Side-chain swaps in a minibinder against a DUF1579 domain-containing protein

An arginine on a loop marks one side of the binding site on the target, a DUF1579 domain-containing protein from Flavobacteriaceae. Beside it, strands display phenylalanine, isoleucine and methionine side chains. All structures and binding effects described here were computed, not measured.

Target sequence: MKTLISYIIITLSISYSVYSQDFEVSDTNVMEPLQFMLGKWEGNAWSMTRDGKVESNISEHIYCKTNCNIMVAEGLGTKINPETNETVIVHDAFGIMYLDPDTKKLTLRAYKDNKISISEIELIEDKVIRWEMTIPNQGTARFTSDYSTENTWIEVGEFSRDGETWIQFLGMELIRIDN

Starting binder, 64 residues: MEDLSDEEFEARARSVLEEFFGDIDGPVDDEGDPLRVIVLGAFNLKDPEERAEAYKQLRKLLAA

Predicted complex (target, then binder):
């Protein structure tokens, strides 16, 4: 077919010019909507356990990777063992925040306790974010992180069976410790 | 649940947990099952004021 051969020759010439374009590395900073989270943070948290309320010291480090197209969160919780006076790790979590290319949603992939969770990050107010996890056969856990007060990170973890009545099982208050 | 005494509420809450988990004191959930953790954790709060507030919220949670 002569028309097809003509298209191939023309396409190769045009396609070579088109296909030789450089992939641009952009300063787009796709995580800009969440940049208020960046920094090193320290403070205290409590969480409910089956044996009651447990308090801990928390440190969080949130930083950019890949030209801030991805953000990383490293969370560490510690206590002092009263018998040995040694520091004990009671919380160790790692998170990756990104713009999901398929859903176009800000997304958190978190690693803790041999579990992986993937949740959409919602900006519910200026400098206030929320994410949720469905707990099979029980209800929903949701976390709200409030950065609206300068250099302050307040977080609550809440649980609901029906999406209407919520009970808090976790609280955290951190202060930014870096410039 | 809001009209129950604390003792009646605790018994009712344990019954609800047993329907979900069977032996609520067993090793069914080593990873912090939120319903069981929140309920049993509240029973084990040492500060009476904290426990009373937790019971108030739990009465609403378990009534739903």
């Amino acid at each position: 077919m002569k028309t097809l051969i003509s298209y191939i020759i023309i396409t190769l010439s045009i396609s070579y010019s088109v296909y030789s374009q450089d992939f641009e590395v952009s300063d787009t900073n796709v995580m800009e909507p969440l940049q208020f989270m960046l920094g090193k943070w320290e403070g205290n948290a409590w969480s409910m356990t089956r044996d009651g309320k447990v308090e801990s010291n928390i440190s969080e480090h949130i930083y950019c990777k890949t030209n801030c197209n991805i953000m990383v969160a490293e969370g560490l919780g510690t206590k002092i063992n009263p018998e040995t006076n040694e520091t004990v790790i009671v919380h160790d979590a790692f998170g990756i925040m990104y713009l999901d290319p398929d859903t176009k949603k800000l997304t958190l992939r978190a690693y803790k306790d041999n579990k992986i969770s993937i949740s959409e990050i919602e900006l519910i107010e200026d400098k206030v974010i929320r994410w949720e996890m469905t707990i099979p056969n029980q209800g929903t856990a949701r976390f709200t992180s409030d950065y609206s007060t300068e250099n302050t990170w307040i977080e609550v973890g809440e649980f609901s069976r029906d999406g209407e009545t919520w009970i808090q099982f976790l609280g955290m208050e951190l202060i930014r410790i870096d410039n | 649940m809001e009209d129950l005494s604390d003792e009646e509420f605790e018994a009712r809450a344990r019954s609800v947990l047993e329907e979900f988990f069977g032996d609520i004191d067993g090793p069914v959930d080593d990873e912090g099952d939120p319903l069981r953790v929140i309920v049993l954790g509240a029973f084990n709060l040492k500060d009476p004021e904290e426990r009373a507030e937790a019971y108030k919220q739990l009465r609403k949670l378990l009534a739903a």

The binder's second helix initially lay across target M48, F159, I167 and F169 and reached the arginine, R50, while its third helix ran past target I167 and R161. Every swap was made in the binder, and each mutant was compared with the current lead, at first the starting design.

(1) P34L was predicted to strengthen binding. In the second helix, proline had rested against target I135, Q138 and F159. Leucine kept F159, reached F169 and formed a backbone hydrogen bond to Q138, while binder L61 gained target T165. The longer nonpolar side chain probably suited the aromatic surface better. This mutant became the current lead.

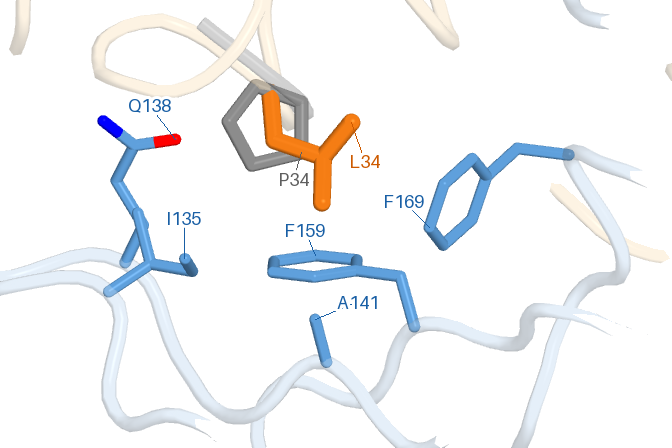
P34L near target I135, Q138, F159 and F169, with the old side chain gray, the new one orange and target residues blue. Each close-up shows one of several predicted models, with close polar atoms joined by dashes; the discussion ignores those that don't recur across predictions.

(2) N44K left predicted binding essentially unchanged and was not kept. Lysine stayed against target D51 but lacked the second-helix asparagine's hydrogen bond to the target R50 backbone, and binder L61 lost target I167. That hydrogen bond therefore appeared dispensable.

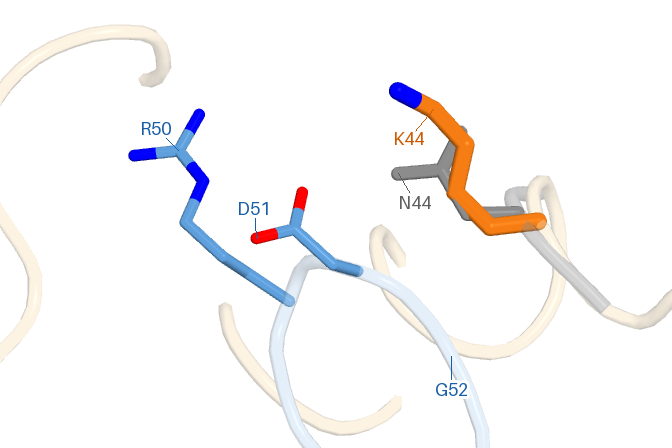
N44K beside target R50, D51 and G52.

(3) I24E+I38E+L45V was predicted to destabilize the complex greatly. No reliable binding mode emerged. Binder I38 had sat on target F159, I167 and F169, while in the loops binder L45 had met target M48 and K53, and binder I24 had grazed target R50. Burying a carboxylate among nonpolar groups was a plausible cause, although the swaps were not separated.

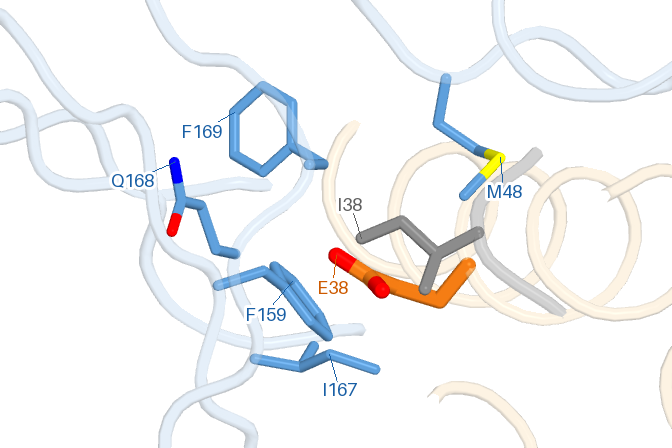
I38E, overlaid on the earlier pose, with target M48, F159, I167 and F169.

(4) A42E was computed to be highly unfavorable, and the binder could not be placed with confidence. The second-helix alanine had only brushed target M48. That so large an effect came from this swap alone suggested a tight, nonpolar spot unable to accommodate a long, charged side chain.

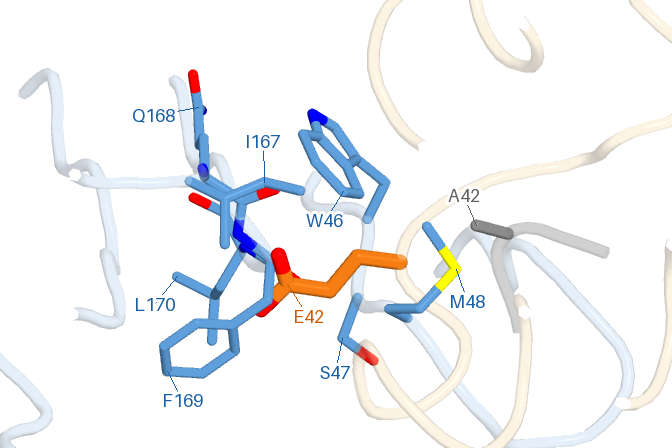
A42E, overlaid on the earlier pose, near target W46, M48, I167 and F169.

(5) A42S+Q57E was predicted to weaken binding sharply. The bound arrangement was uncertain. The swaps put a hydroxyl where alanine had bordered target M48, and a charge where the third-helix glutamine had lain on target I167. Either could have been costly to shield from water.

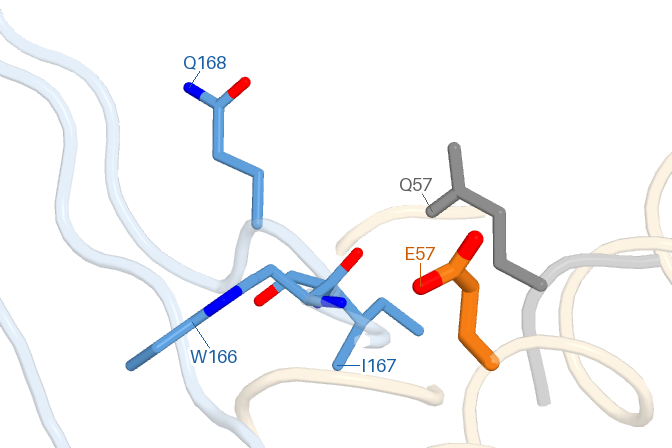
Q57E, overlaid on the earlier pose, beside target W166, I167 and Q168.

(6) Q57M was computed to be roughly neutral, so the current lead stood. Methionine leaned on target I167 as glutamine had, while binder L61 lost touch with that residue. A more hydrophobic side chain here brought no evident net gain.

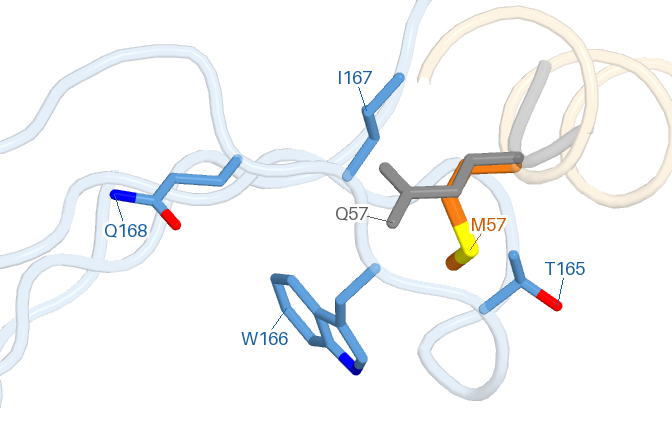
Q57M with target T165, W166, I167 and Q168.

(7) F20W+Q57H made little difference to predicted stability and was set aside. In the first helix, tryptophan took over phenylalanine's contact with target R161. Histidine retained target I167, which binder L61 again lost. Both positions seemed to tolerate a different shape.

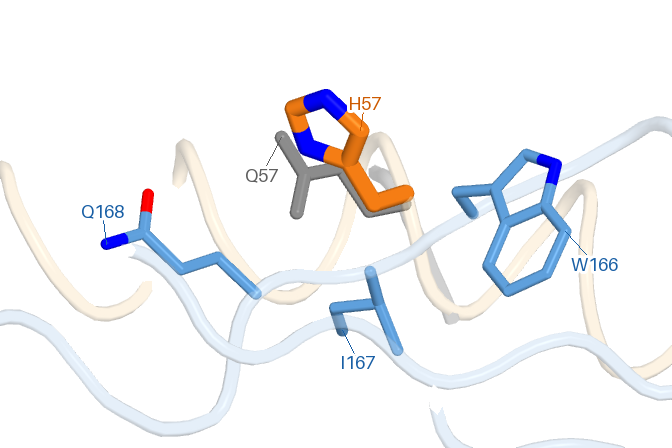
Q57H next to target W166, I167 and Q168.

(8) L35K+V37K was predicted to destabilize the complex severely, leaving no credible docked structure. In the second helix, leucine had covered target Q138 and F159, and valine had met target T49. Lysines presumably fitted poorly in these packing positions, near the positively charged target R50 and R161.

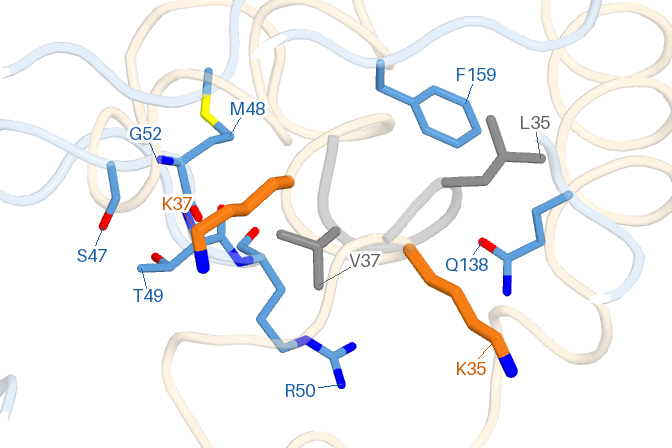
L35K+V37K, overlaid on the earlier pose, with target T49, R50, Q138 and F159.

(9) G32Y+L34E+K60M was computed to be unfavorable. The loop tyrosine added contact with target P136 and preserved glycine's backbone hydrogen bond to Q138. Glutamate touched target I135 and F159 but gave up leucine's contact with F169. Methionine, like the lysine before it, hardly reached target T165, which binder L61 lost. Charge on the aromatic surface may have outweighed the added packing.

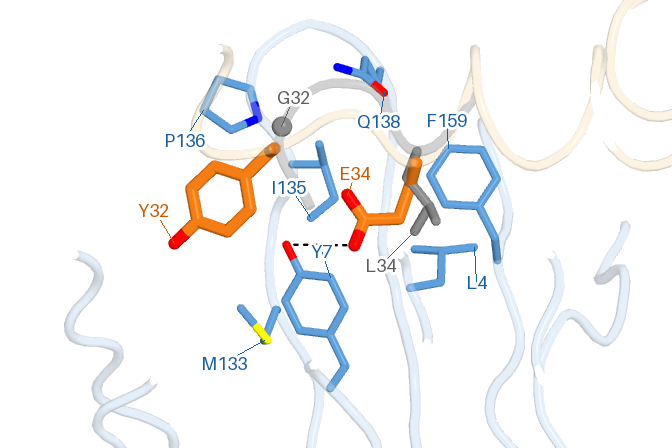
G32Y+L34E near target I135, P136, Q138 and F159.

(10) V37I+I38R was predicted to weaken binding greatly. The new isoleucine extended from target T49 to M48. Arginine kept target I167 and F169, reached M48 and hydrogen-bonded to the Q168 backbone, but left F159. Binder L58 and L61 lost target I167 and T165, respectively. The new bond probably could not repay the burial of a charge.

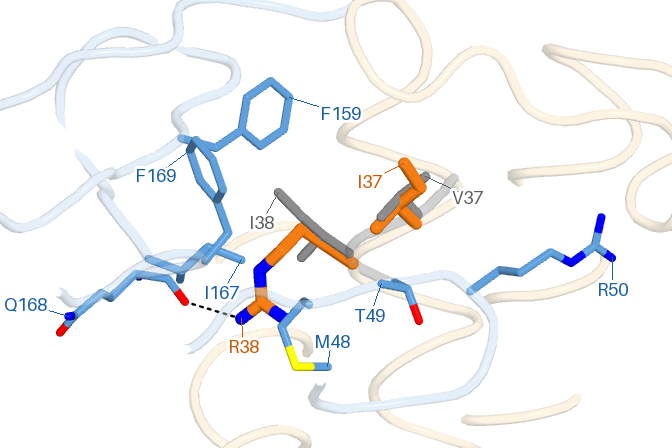
V37I+I38R with target M48, T49, F159, I167, Q168 and F169.

(11) F20M+L61I was predicted to stabilize the complex. Methionine maintained the contact with target R161. In the third helix, isoleucine held target R161, T165 and I167 while releasing F159 and S160, and binder K60 settled against target T165. A better local fit was possible, but the contacts did not show which swap helped. Both passed into the current lead.

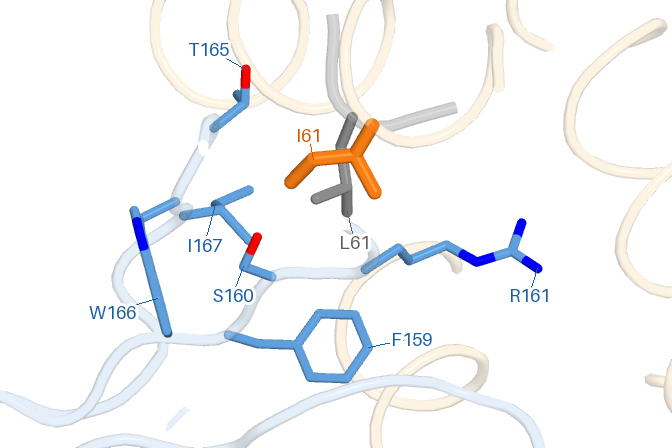
L61I among target F159, S160, R161, T165 and I167.

(12) E50W+A54G was computed to be strongly unfavorable. No dependable pose was found. Tryptophan removed the carboxylate that had formed a salt bridge with target K53, and glycine replaced an alanine at the edge of target I167. Lost charge pairing, a floppier third helix or both may have been responsible.

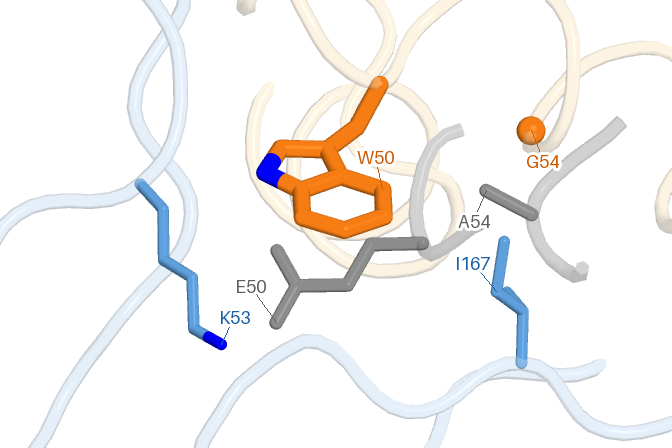
E50W+A54G, overlaid on the earlier pose, with target K53 and I167.

(13) D30P+R36K+Q57T was computed to be favorable. Neither aspartate nor proline made a lasting target contact, and threonine kept glutamine's contact with target I167. Binder R36 had skimmed target Q138, whereas lysine lay near the like-charged target R50. Binder E31 gained a salt bridge to target K112 but also approached the acidic D113. These mixed changes did not clearly explain the gain, though proline may have stiffened its loop. All three swaps were carried forward.

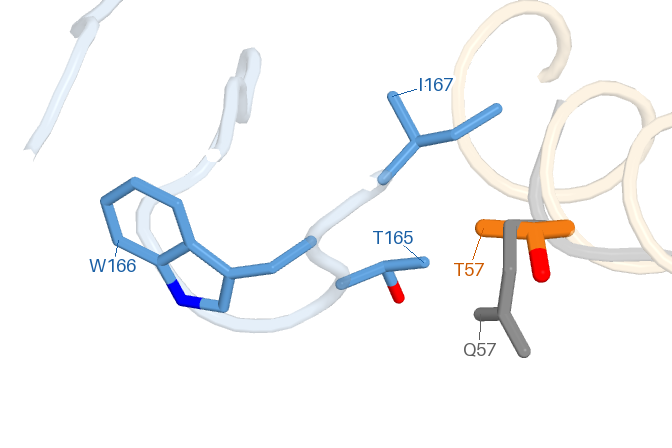
Q57T beside target T165, W166 and I167.

(14) I24A+L35S+I38A was predicted to destabilize the complex markedly, with no convincing bound structure. Binder I24 had made a backbone hydrogen bond to target R50. Binder L35 and I38 had together covered target Q138, F159, R161, I167 and F169, and shortening both likely hollowed out the center of the interface.

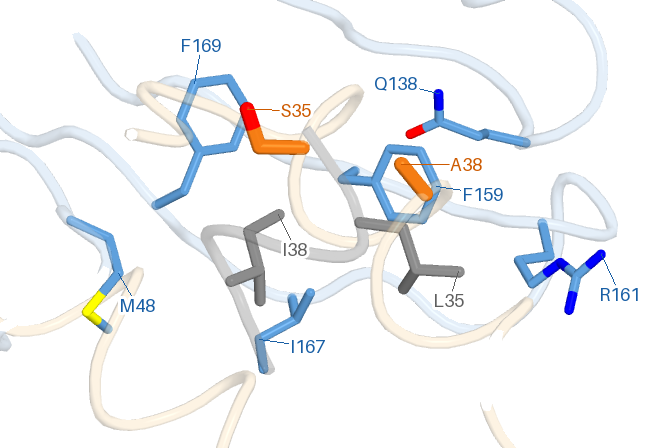
L35S+I38A, overlaid on the earlier pose, with target Q138, F159, R161, I167 and F169.

(15) F21P+L35Q was predicted to weaken binding substantially. Glutamine retained target Q138 and F159 and hydrogen-bonded to R161, but proline abandoned phenylalanine's contact with Q138. Binder M20 lost target Q138 and R161, and binder G26 lost its backbone bond to target R50. New contacts from binder E31, I61 and L62 did not compensate. Proline may have distorted the first helix, and glutamine may have suited the aromatic surface poorly.

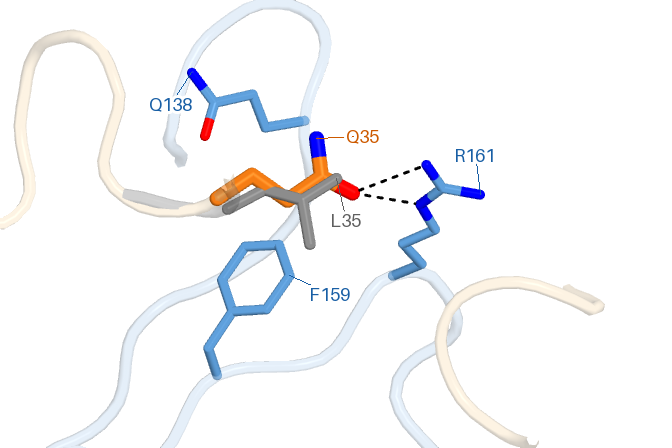
L35Q with target Q138, F159 and R161.

(16) L35W+V37Y+I38M was computed to be very unfavorable. Tryptophan and tyrosine kept their predecessors' partners, but methionine traded target F159 for M48. Binder M20 lost target Q138 and R161, and binder E31 lost its salt bridge to target K112 while coming against K115. The added bulk may have displaced neighboring segments.

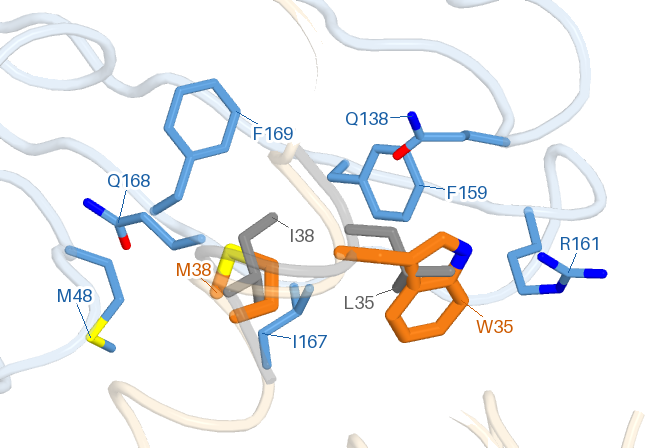
L35W+I38M with target M48, Q138, F159, R161, I167 and F169.

The best design was mutant 13, carrying F20M+D30P+P34L+R36K+Q57T+L61I. It was predicted to bind far more strongly than the starting design, with a confidently modelled interface.

Final binder: MEDLSDEEFEARARSVLEEMFGDIDGPVDPEGDLLKVIVLGAFNLKDPEERAEAYKTLRKILAA

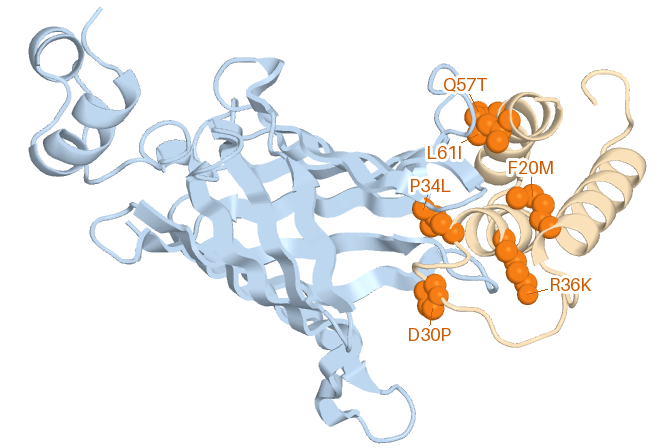
The final complex, with the target pale blue, the binder pale orange and side chains that differ from the start as orange spheres.

The predictions favored medium-sized aliphatic side chains over target F159, I167 and F169: leucine at binder positions 34 and 35 and isoleucine at 38, with valine at 37 against target T49 and a small alanine at 42 beside target M48. Binder M20 and I61 flanked target R161, and binder F21 lay on target Q138. Around this core, the best design made backbone hydrogen bonds to target R50 and Q138, and paired binder D29, E31 and E50 with target K115, K112 and K53, respectively. Binder position 44 accepted asparagine or lysine, and 57 accepted several uncharged side chains.

The predictions disfavored charge at binder positions 34, 35, 37, 38 and 42, shrinking or enlarging the core side chains at 35 and 38, and proline or glycine at helical positions 21 and 54. Of these warnings, only that against glutamate at 42 rested on an isolated swap; the rest were inferred from combined mutants.